Antibody design against a fibronectin type-III domain from Cyclorrhapha

The site on this fibronectin type-III domain-containing protein from Cyclorrhapha mixes aromatic rings with amides, histidines and acids, mostly on strands. An antibody Fv must cover the rings while accommodating the polar groups between them. All structures are computed, as is every judgement of whether a change strengthens, weakens or maintains binding; nothing is measured.

Target: VPSQPSNFRATDIGETAVTLQWSRPTHSSENIVHYELYWNDTYANQDHHKRISNTESYTLDGLYPDTLYYIWLAARSQRGEGATTPPIPVRTKQYGKHF

Starting Fv: VH: EVQLVESGGGLVQPGGSLRLSCAASGFTFSSYFMHWVRQAPGKGLEWVGALDLLGSARYNSNLKSRFTISRDTSKNTVYLQMNSLRAEDTAVYYCARLSLFGSSYTFDYWGQGTLVTVSS VL: DIQMTQSPSSLSASVGDRVTITCRASESIYFFLSWYQQKPGKAPKLLIYNADSLQSGVPSRFSGSGSGTDFTLTISSLQPEDFATYYCKQESILSATFGQGTKVEIK

Predicted complex (target, then binder):
Amino acid sequence: VPSQPSNFRATDIGETAVTLQWSRPTHSSENIVHYELYWNDTYANQDHHKRISNTESYTLDGLYPDTLYYIWLAARSQRGEGATTPPIPVRTKQYGKHF
Amino acid sequence: EVQLVESGGGLVQPGGSLRLSCAASGFTFSSYFMHWVRQAPGKGLEWVGALDLLGSARYNSNLKSRFTISRDTSKNTVYLQMNSLRAEDTAVYYCARLSLFGSSYTFDYWGQGTLVTVSS
Amino acid sequence: DIQMTQSPSSLSASVGDRVTITCRASESIYFFLSWYQQKPGKAPKLLIYNADSLQSGVPSRFSGSGSGTDFTLTISSLQPEDFATYYCKQESILSATFGQGTKVEIK
């Protein structure tokens, strides 16, 4: 199975969406077919999952504003899901304070 | 090696307070989601609460905020403060480490447990 | 909060039997489910994670299946050391809900 994706990070943090970027696993020659994105919203304390296409960027939307999320990612090959990244903490922005 | 050692259990009267400690070694505990789980004698496992990576806690809603989870990162130790104790809080209290690797968020290491007895 | 209901509460079986334990979640938890074994006087031990993935060092006679709300732990050929209580748990980074447990007795 694949190793963890490299350089997983939030690159744009909005009020209700977060843009994430990463690189393919550096020590795997396996054919990556999908990525598995996971997040926990700390407001509801509920874990979520979405399978995303073979890409290196994704905008996770539908989030609550001013809310802490933990987000983590794994690559998937035909052999199965690989190692995940460590969860990263991301807090969405608050509405209404625009100057 | 990874070790978790709970301490601070004992006999306490109803309405009393007690602070449990979970000393971690072999890893930097503040890099992990740390949990408390309890088990009343002859009963099943019950989640008590967890500490997030930023030091904020989450609790089992059934415990009505009588419990507070905190940490001391300089001592690599997690605490469970229990107040207004009741007979039904009699249990072995475990601390557990949540796995950080893979897609699993399972308890890969548990302490030996510390017994709390709430009795007159 | 999510409720986890295990069935049966206890069972008796002979060495070599196939044993099946079920766990039902009150709402979909996708594949976010793990199984633990606990022997008297010991902390629980992880057997299965992500519904169907076998933990390292766990004998291959243990297997898990299911997704959504209905999950199953199977012991394909019960051994004397499998006498224990088994728990399902909702997987989450900041919460956990355990089933009430299933006591497996040999006989």

Numbering is sequential along each chain. Each round is compared with the working design, initially the starting Fv.

Round 1 combines heavy-chain L54Y with light-chain I93W, and predicted affinity is far lower. Originally, L54 rests on target L68, while I93 lies against target N40, Y70 and W72 and hydrogen-bonds through its backbone to D47. The larger rings may not fit, but the variant has no reliable pose to inspect. Both changes are dropped.

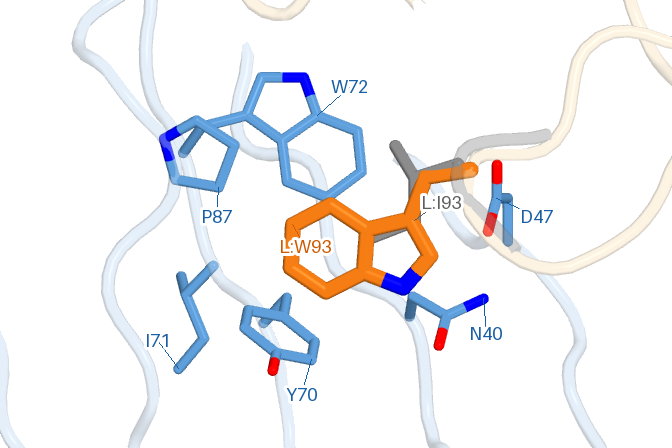
Light-chain I93W overlaid on the earlier pose near target N40, Y70 and W72, with the old side chain gray, the new orange and target residues blue. Throughout, dashed lines are the polar contacts of just the one model drawn; the discussion ignores those that don't recur across predictions.

In round 2, heavy-chain L53P and L54M are expected to reduce affinity sharply and are discarded. L53 touches target Y70 and makes a backbone hydrogen bond to it. Proline lacks an amide hydrogen and could distort this part of CDR-H2, although no dependable pose emerges.

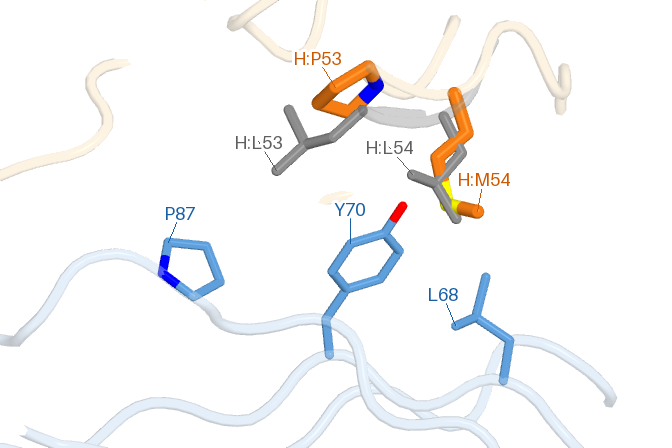
Heavy-chain L53P and L54M with target L68, Y70 and P87.

Round 3 introduces heavy-chain S99G and S103G, giving a better predicted binder that becomes the working design. Position 99 has no stable target contact either way. S103 only grazes target E81 and T84, whereas G103 forms a backbone hydrogen bond to target W72. Glycine may let CDR-H3 settle closer, though neither change is tested alone.

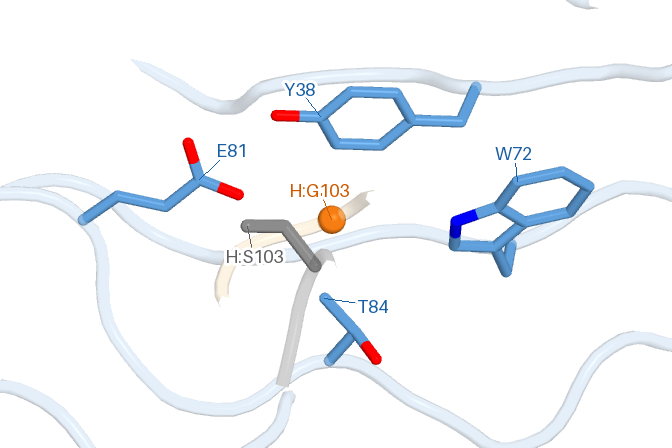
Heavy-chain S103G with target W72, E81 and T84.

Light-chain L94R, in round 4, is predicted to impair binding and is rejected. The arginine reaches target N40, T42 and Y70 and hydrogen-bonds to the T42 backbone. However, the backbone bond from position 94 to target N45 disappears, as does that from heavy-chain L53 to target Y70. The new contacts apparently do not repay these losses.

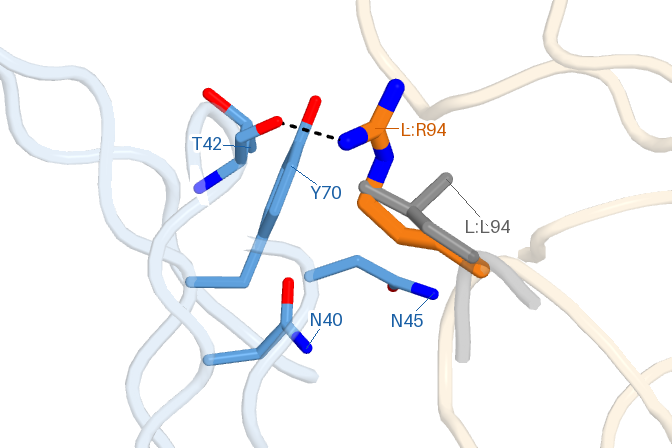
Light-chain L94R with target N40, T42, N45 and Y70.

With light-chain S92D and S95N in round 5, predicted affinity decreases steeply, so both serines stay. S92 hydrogen-bonds to target D47, and S95 brushes target N45. The variant cannot be placed with confidence, but repulsion between the new aspartate and target D47 is plausible.

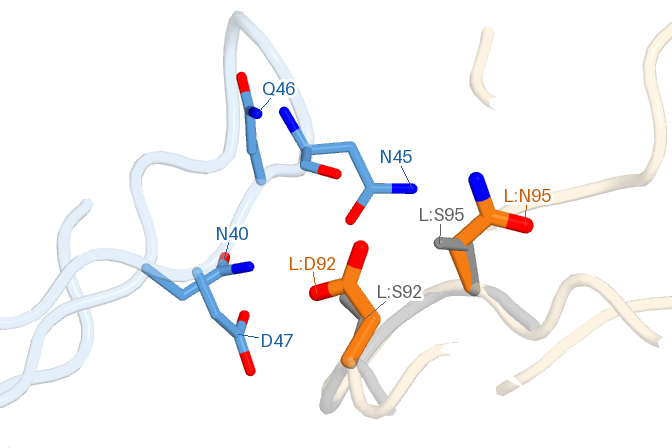
Light-chain S92D and S95N overlaid on the earlier pose near target N40, N45 and D47.

Round 6 pairs heavy-chain R58N with Y105N, leaving predicted affinity essentially unchanged; neither is adopted. Position 58 gives up its contact with target T42. At 105, asparagine still touches target W72 and exchanges packing on P87 for a hydrogen bond to D47. Polar gains may offset the lost packing.

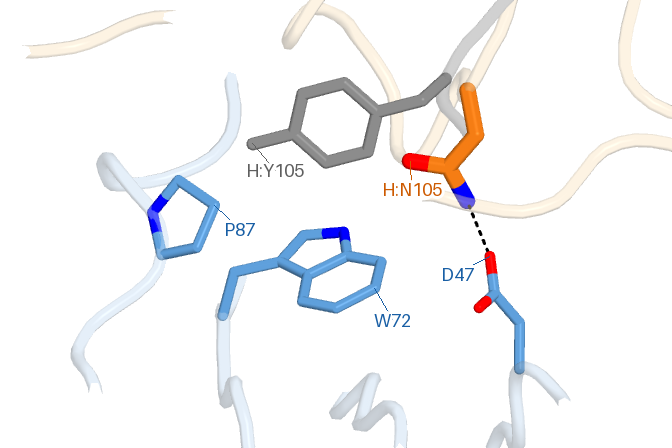
Heavy-chain Y105N with target D47, W72 and P87.

Light-chain F32M and I93F together make round 7 a much poorer predicted binder, and both are dropped. F32 normally covers target Y38, D47 and H48. Removing that ring or crowding target Y70 and W72 with a new one at 93 could be responsible; no reliable pose distinguishes them.

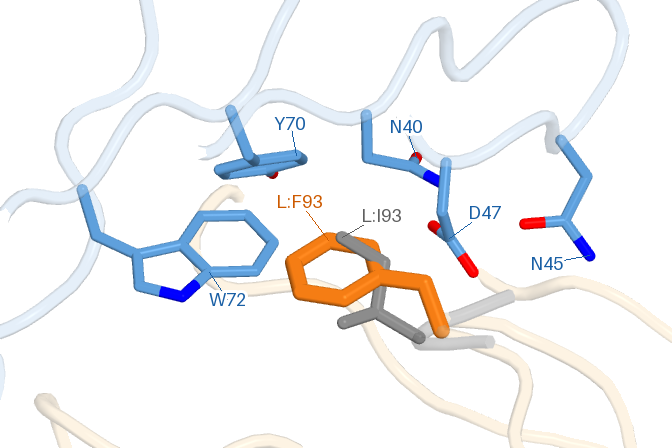
Light-chain I93F with target N40, Y70 and W72.

Round 8 tries heavy-chain G103P with light-chain I93Y, which are predicted to impair binding severely and are not kept. Again the pose is uncertain. Proline may disrupt the backbone that bonds to target W72, and tyrosine adds bulk where isoleucine already meets that same ring.

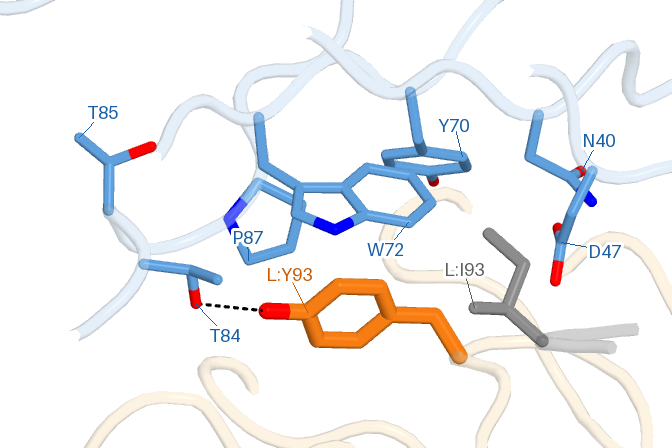
Light-chain I93Y with target N40, Y70, W72 and P87.

For heavy-chain L54F and light-chain F32W in round 9, predicted affinity is lower, and the working design stands. Position 54 moves from target L68 to P89. Tryptophan retains the contacts at 32 and adds target H49, while neighbouring light-chain F31 loses target Y38. These exchanges do not clearly explain the decline.

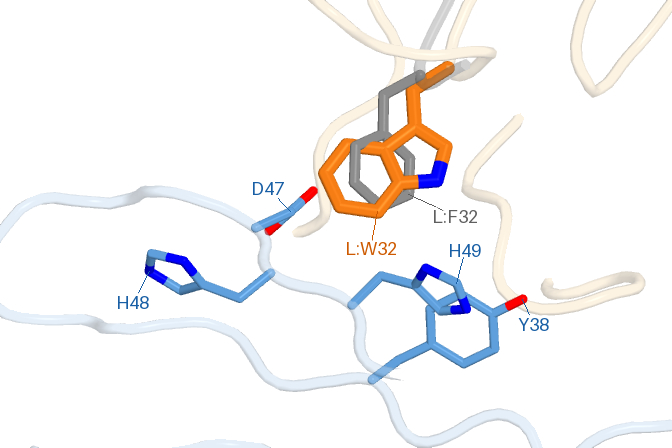
Light-chain F32W with target Y38, D47, H48 and H49.

In round 10, heavy-chain F29V and light-chain S95L are expected to enhance affinity, and both join the working design. Position 29 has no persistent target contact before or after. Leucine at 95 lies against target N45, which serine scarcely reached, while light-chain S92 loses its bond to target D47. The added packing is a plausible cause, but F29V may contribute indirectly.

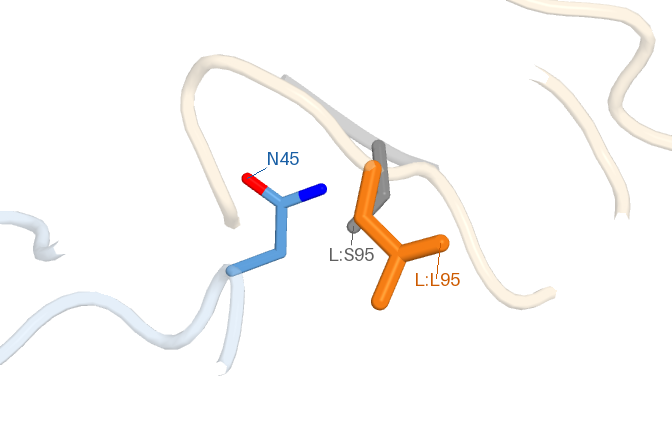
Light-chain S95L with target N45.

Round 11 makes light-chain F32K alone; predicted affinity is about the same, and phenylalanine stays. Lysine leaves target D47, H48 and H49, but hydrogen-bonds to Y38 and forms a salt bridge with E81. The pose shifts, breaking the backbone bonds from heavy-chain G102 and G103 to target Y38 and W72. Charge pairing seems to balance these losses.

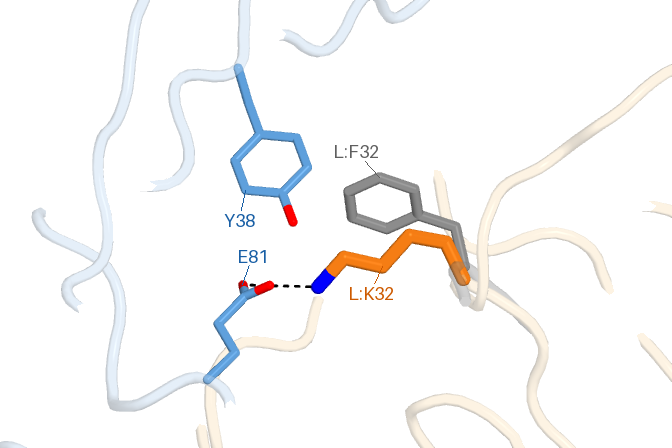
Light-chain F32K with target Y38 and E81, the old binder overlaid on the new pose.

Heavy-chain D52E and L100G, in round 12, yield a far poorer predicted binder and are discarded. Glutamate preserves the packing and hydrogen bond to target Y70, but glycine abandons target T84, and light-chain S92 loses a bond to the target N45 backbone. Lost packing and a looser CDR-H3 may matter, though the longer acid cannot be excluded.

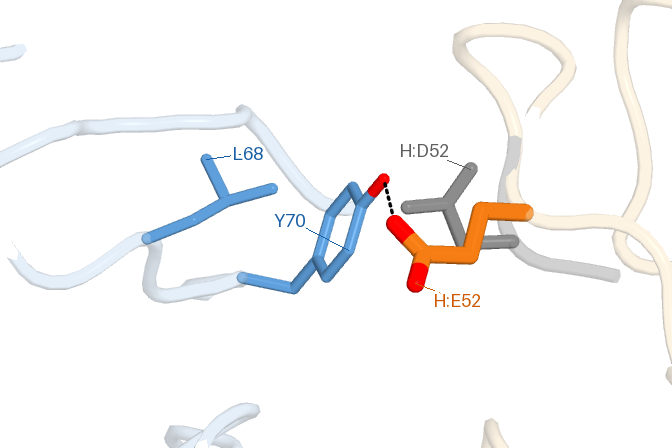
Heavy-chain D52E with target L68 and Y70.

Round 13 combines light-chain S92R and I93L, and predicted affinity decreases greatly; neither is retained. In the working design, S92 hydrogen-bonds to target N40 and the N45 backbone. Arginine may be too long for this space, and leucine branches differently from isoleucine. Without a trustworthy pose, both explanations remain tentative.

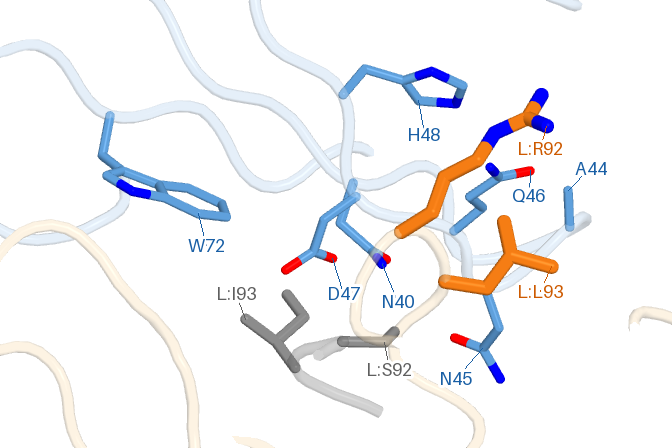
Light-chain S92R and I93L overlaid on the earlier pose near target N40, N45, D47 and W72.

In round 14, heavy-chain G103L and light-chain S28K are expected to reduce affinity substantially and are rejected. Position 28 loses only a marginal contact with target Q46. Position 103 loses its bond to target W72, and heavy-chain L100 and G102 lose target T84 and Y38, suggesting that leucine displaces CDR-H3.

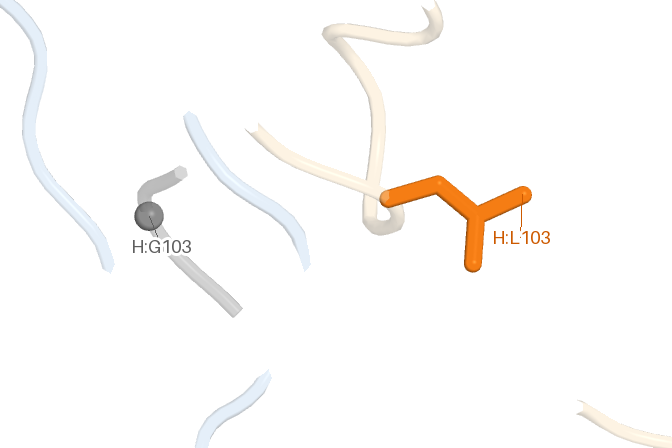
Heavy-chain G103L, the old binder overlaid on the new pose, with no target residue close enough to draw.

With heavy-chain G102H and light-chain F32Y in round 15, predicted affinity is much lower, and both are dropped. Tyrosine hydrogen-bonds to target Y38 and E81 but leaves D47, H48 and H49. Histidine forfeits the backbone bond to target Y38, and heavy-chain L100 and G103 lose their contacts too. CDR-H3 again appears dislodged, though either change could be responsible.

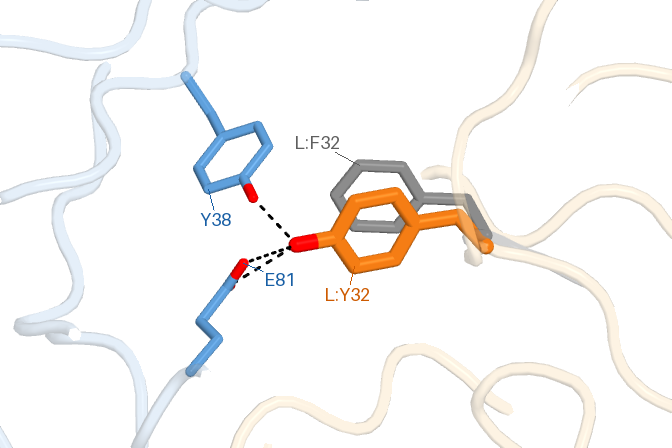
Light-chain F32Y with target Y38 and E81, the old binder overlaid on the new pose.

Round 16 isolates light-chain S92D, which is predicted to impair binding severely and is discarded. The serine's bonds to target N40 and N45 give way to an unresolved pose. This change suffices for a large loss, supporting the inference that a carboxylate is unwelcome near target D47.

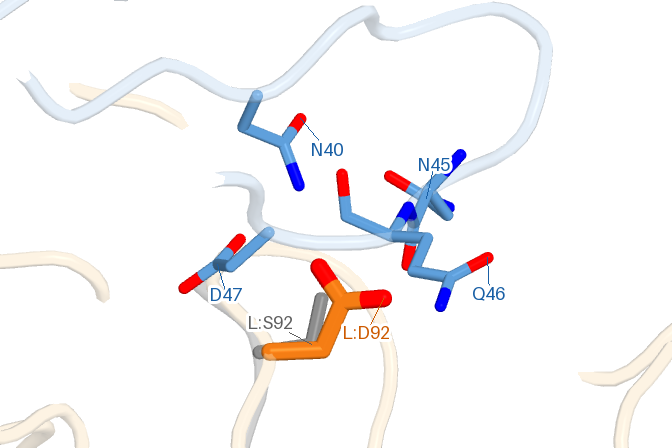
Light-chain S92D overlaid on the earlier pose near target N40, N45 and D47.

Light-chain E91Q is the single change in round 17; predicted affinity increases, and it is kept. Both side chains only skim target D47, and light-chain L94 loses its backbone bond to target N45, so the contacts do not explain the gain. Removing a negative charge near target D47 may relieve repulsion.

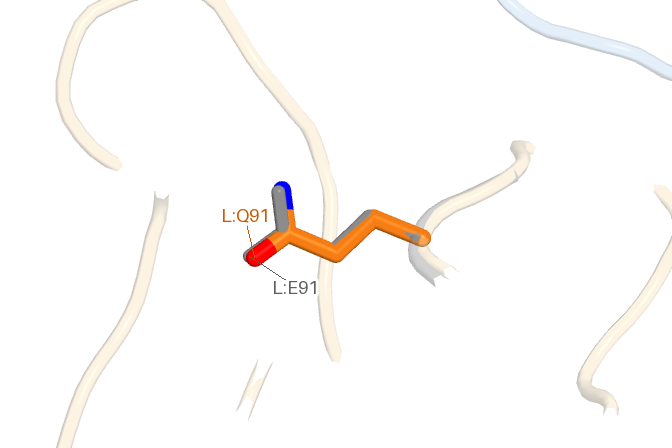
Light-chain E91Q, with no target residue close enough to draw.

The best design carries heavy-chain F29V, S99G and S103G with light-chain E91Q and S95L. It is a far better predicted binder than the starting Fv, although confidence in its modelled interface is moderate.

Final Fv: VH: EVQLVESGGGLVQPGGSLRLSCAASGFTVSSYFMHWVRQAPGKGLEWVGALDLLGSARYNSNLKSRFTISRDTSKNTVYLQMNSLRAEDTAVYYCARLGLFGGSYTFDYWGQGTLVTVSS VL: DIQMTQSPSSLSASVGDRVTITCRASESIYFFLSWYQQKPGKAPKLLIYNADSLQSGVPSRFSGSGSGTDFTLTISSLQPEDFATYYCKQQSILLATFGQGTKVEIK

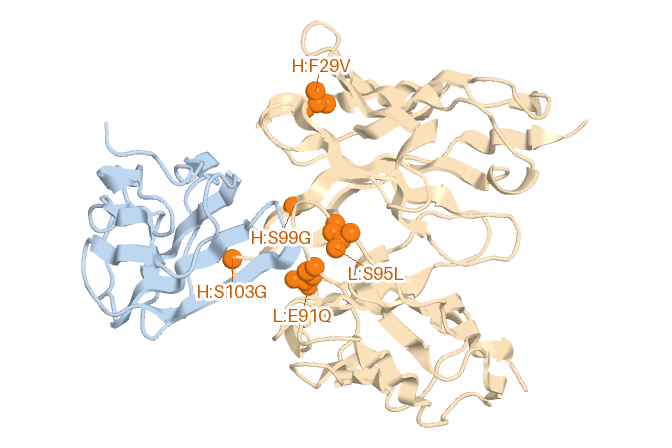
The final complex, with the target pale blue, the binder pale orange and changed side chains as orange spheres.

The predictions favor a binder that encloses target Y70 and W72, using heavy-chain F33, D52, L53 and Y105 and light-chain I93 and L94. Heavy-chain G102 and G103 bring backbone hydrogen bonds to target Y38 and W72, while heavy-chain L100 covers T84. Light-chain F32 spans target Y38 and D47 to H49, although lysine offers a comparable alternative through target E81. Near target N40, N45 and D47, the preferred light-chain residues are uncharged: glutamine at 91, a small hydrogen-bonding serine at 92 and, less certainly, leucine at 95.

The predictions argue against acids at light-chain 91 and 92 and arginine at light-chain 94. They also disfavor replacing light-chain I93, adding bulk at heavy-chain 102 or 103, and placing proline at heavy-chain 53, although these changes appear only in pairs.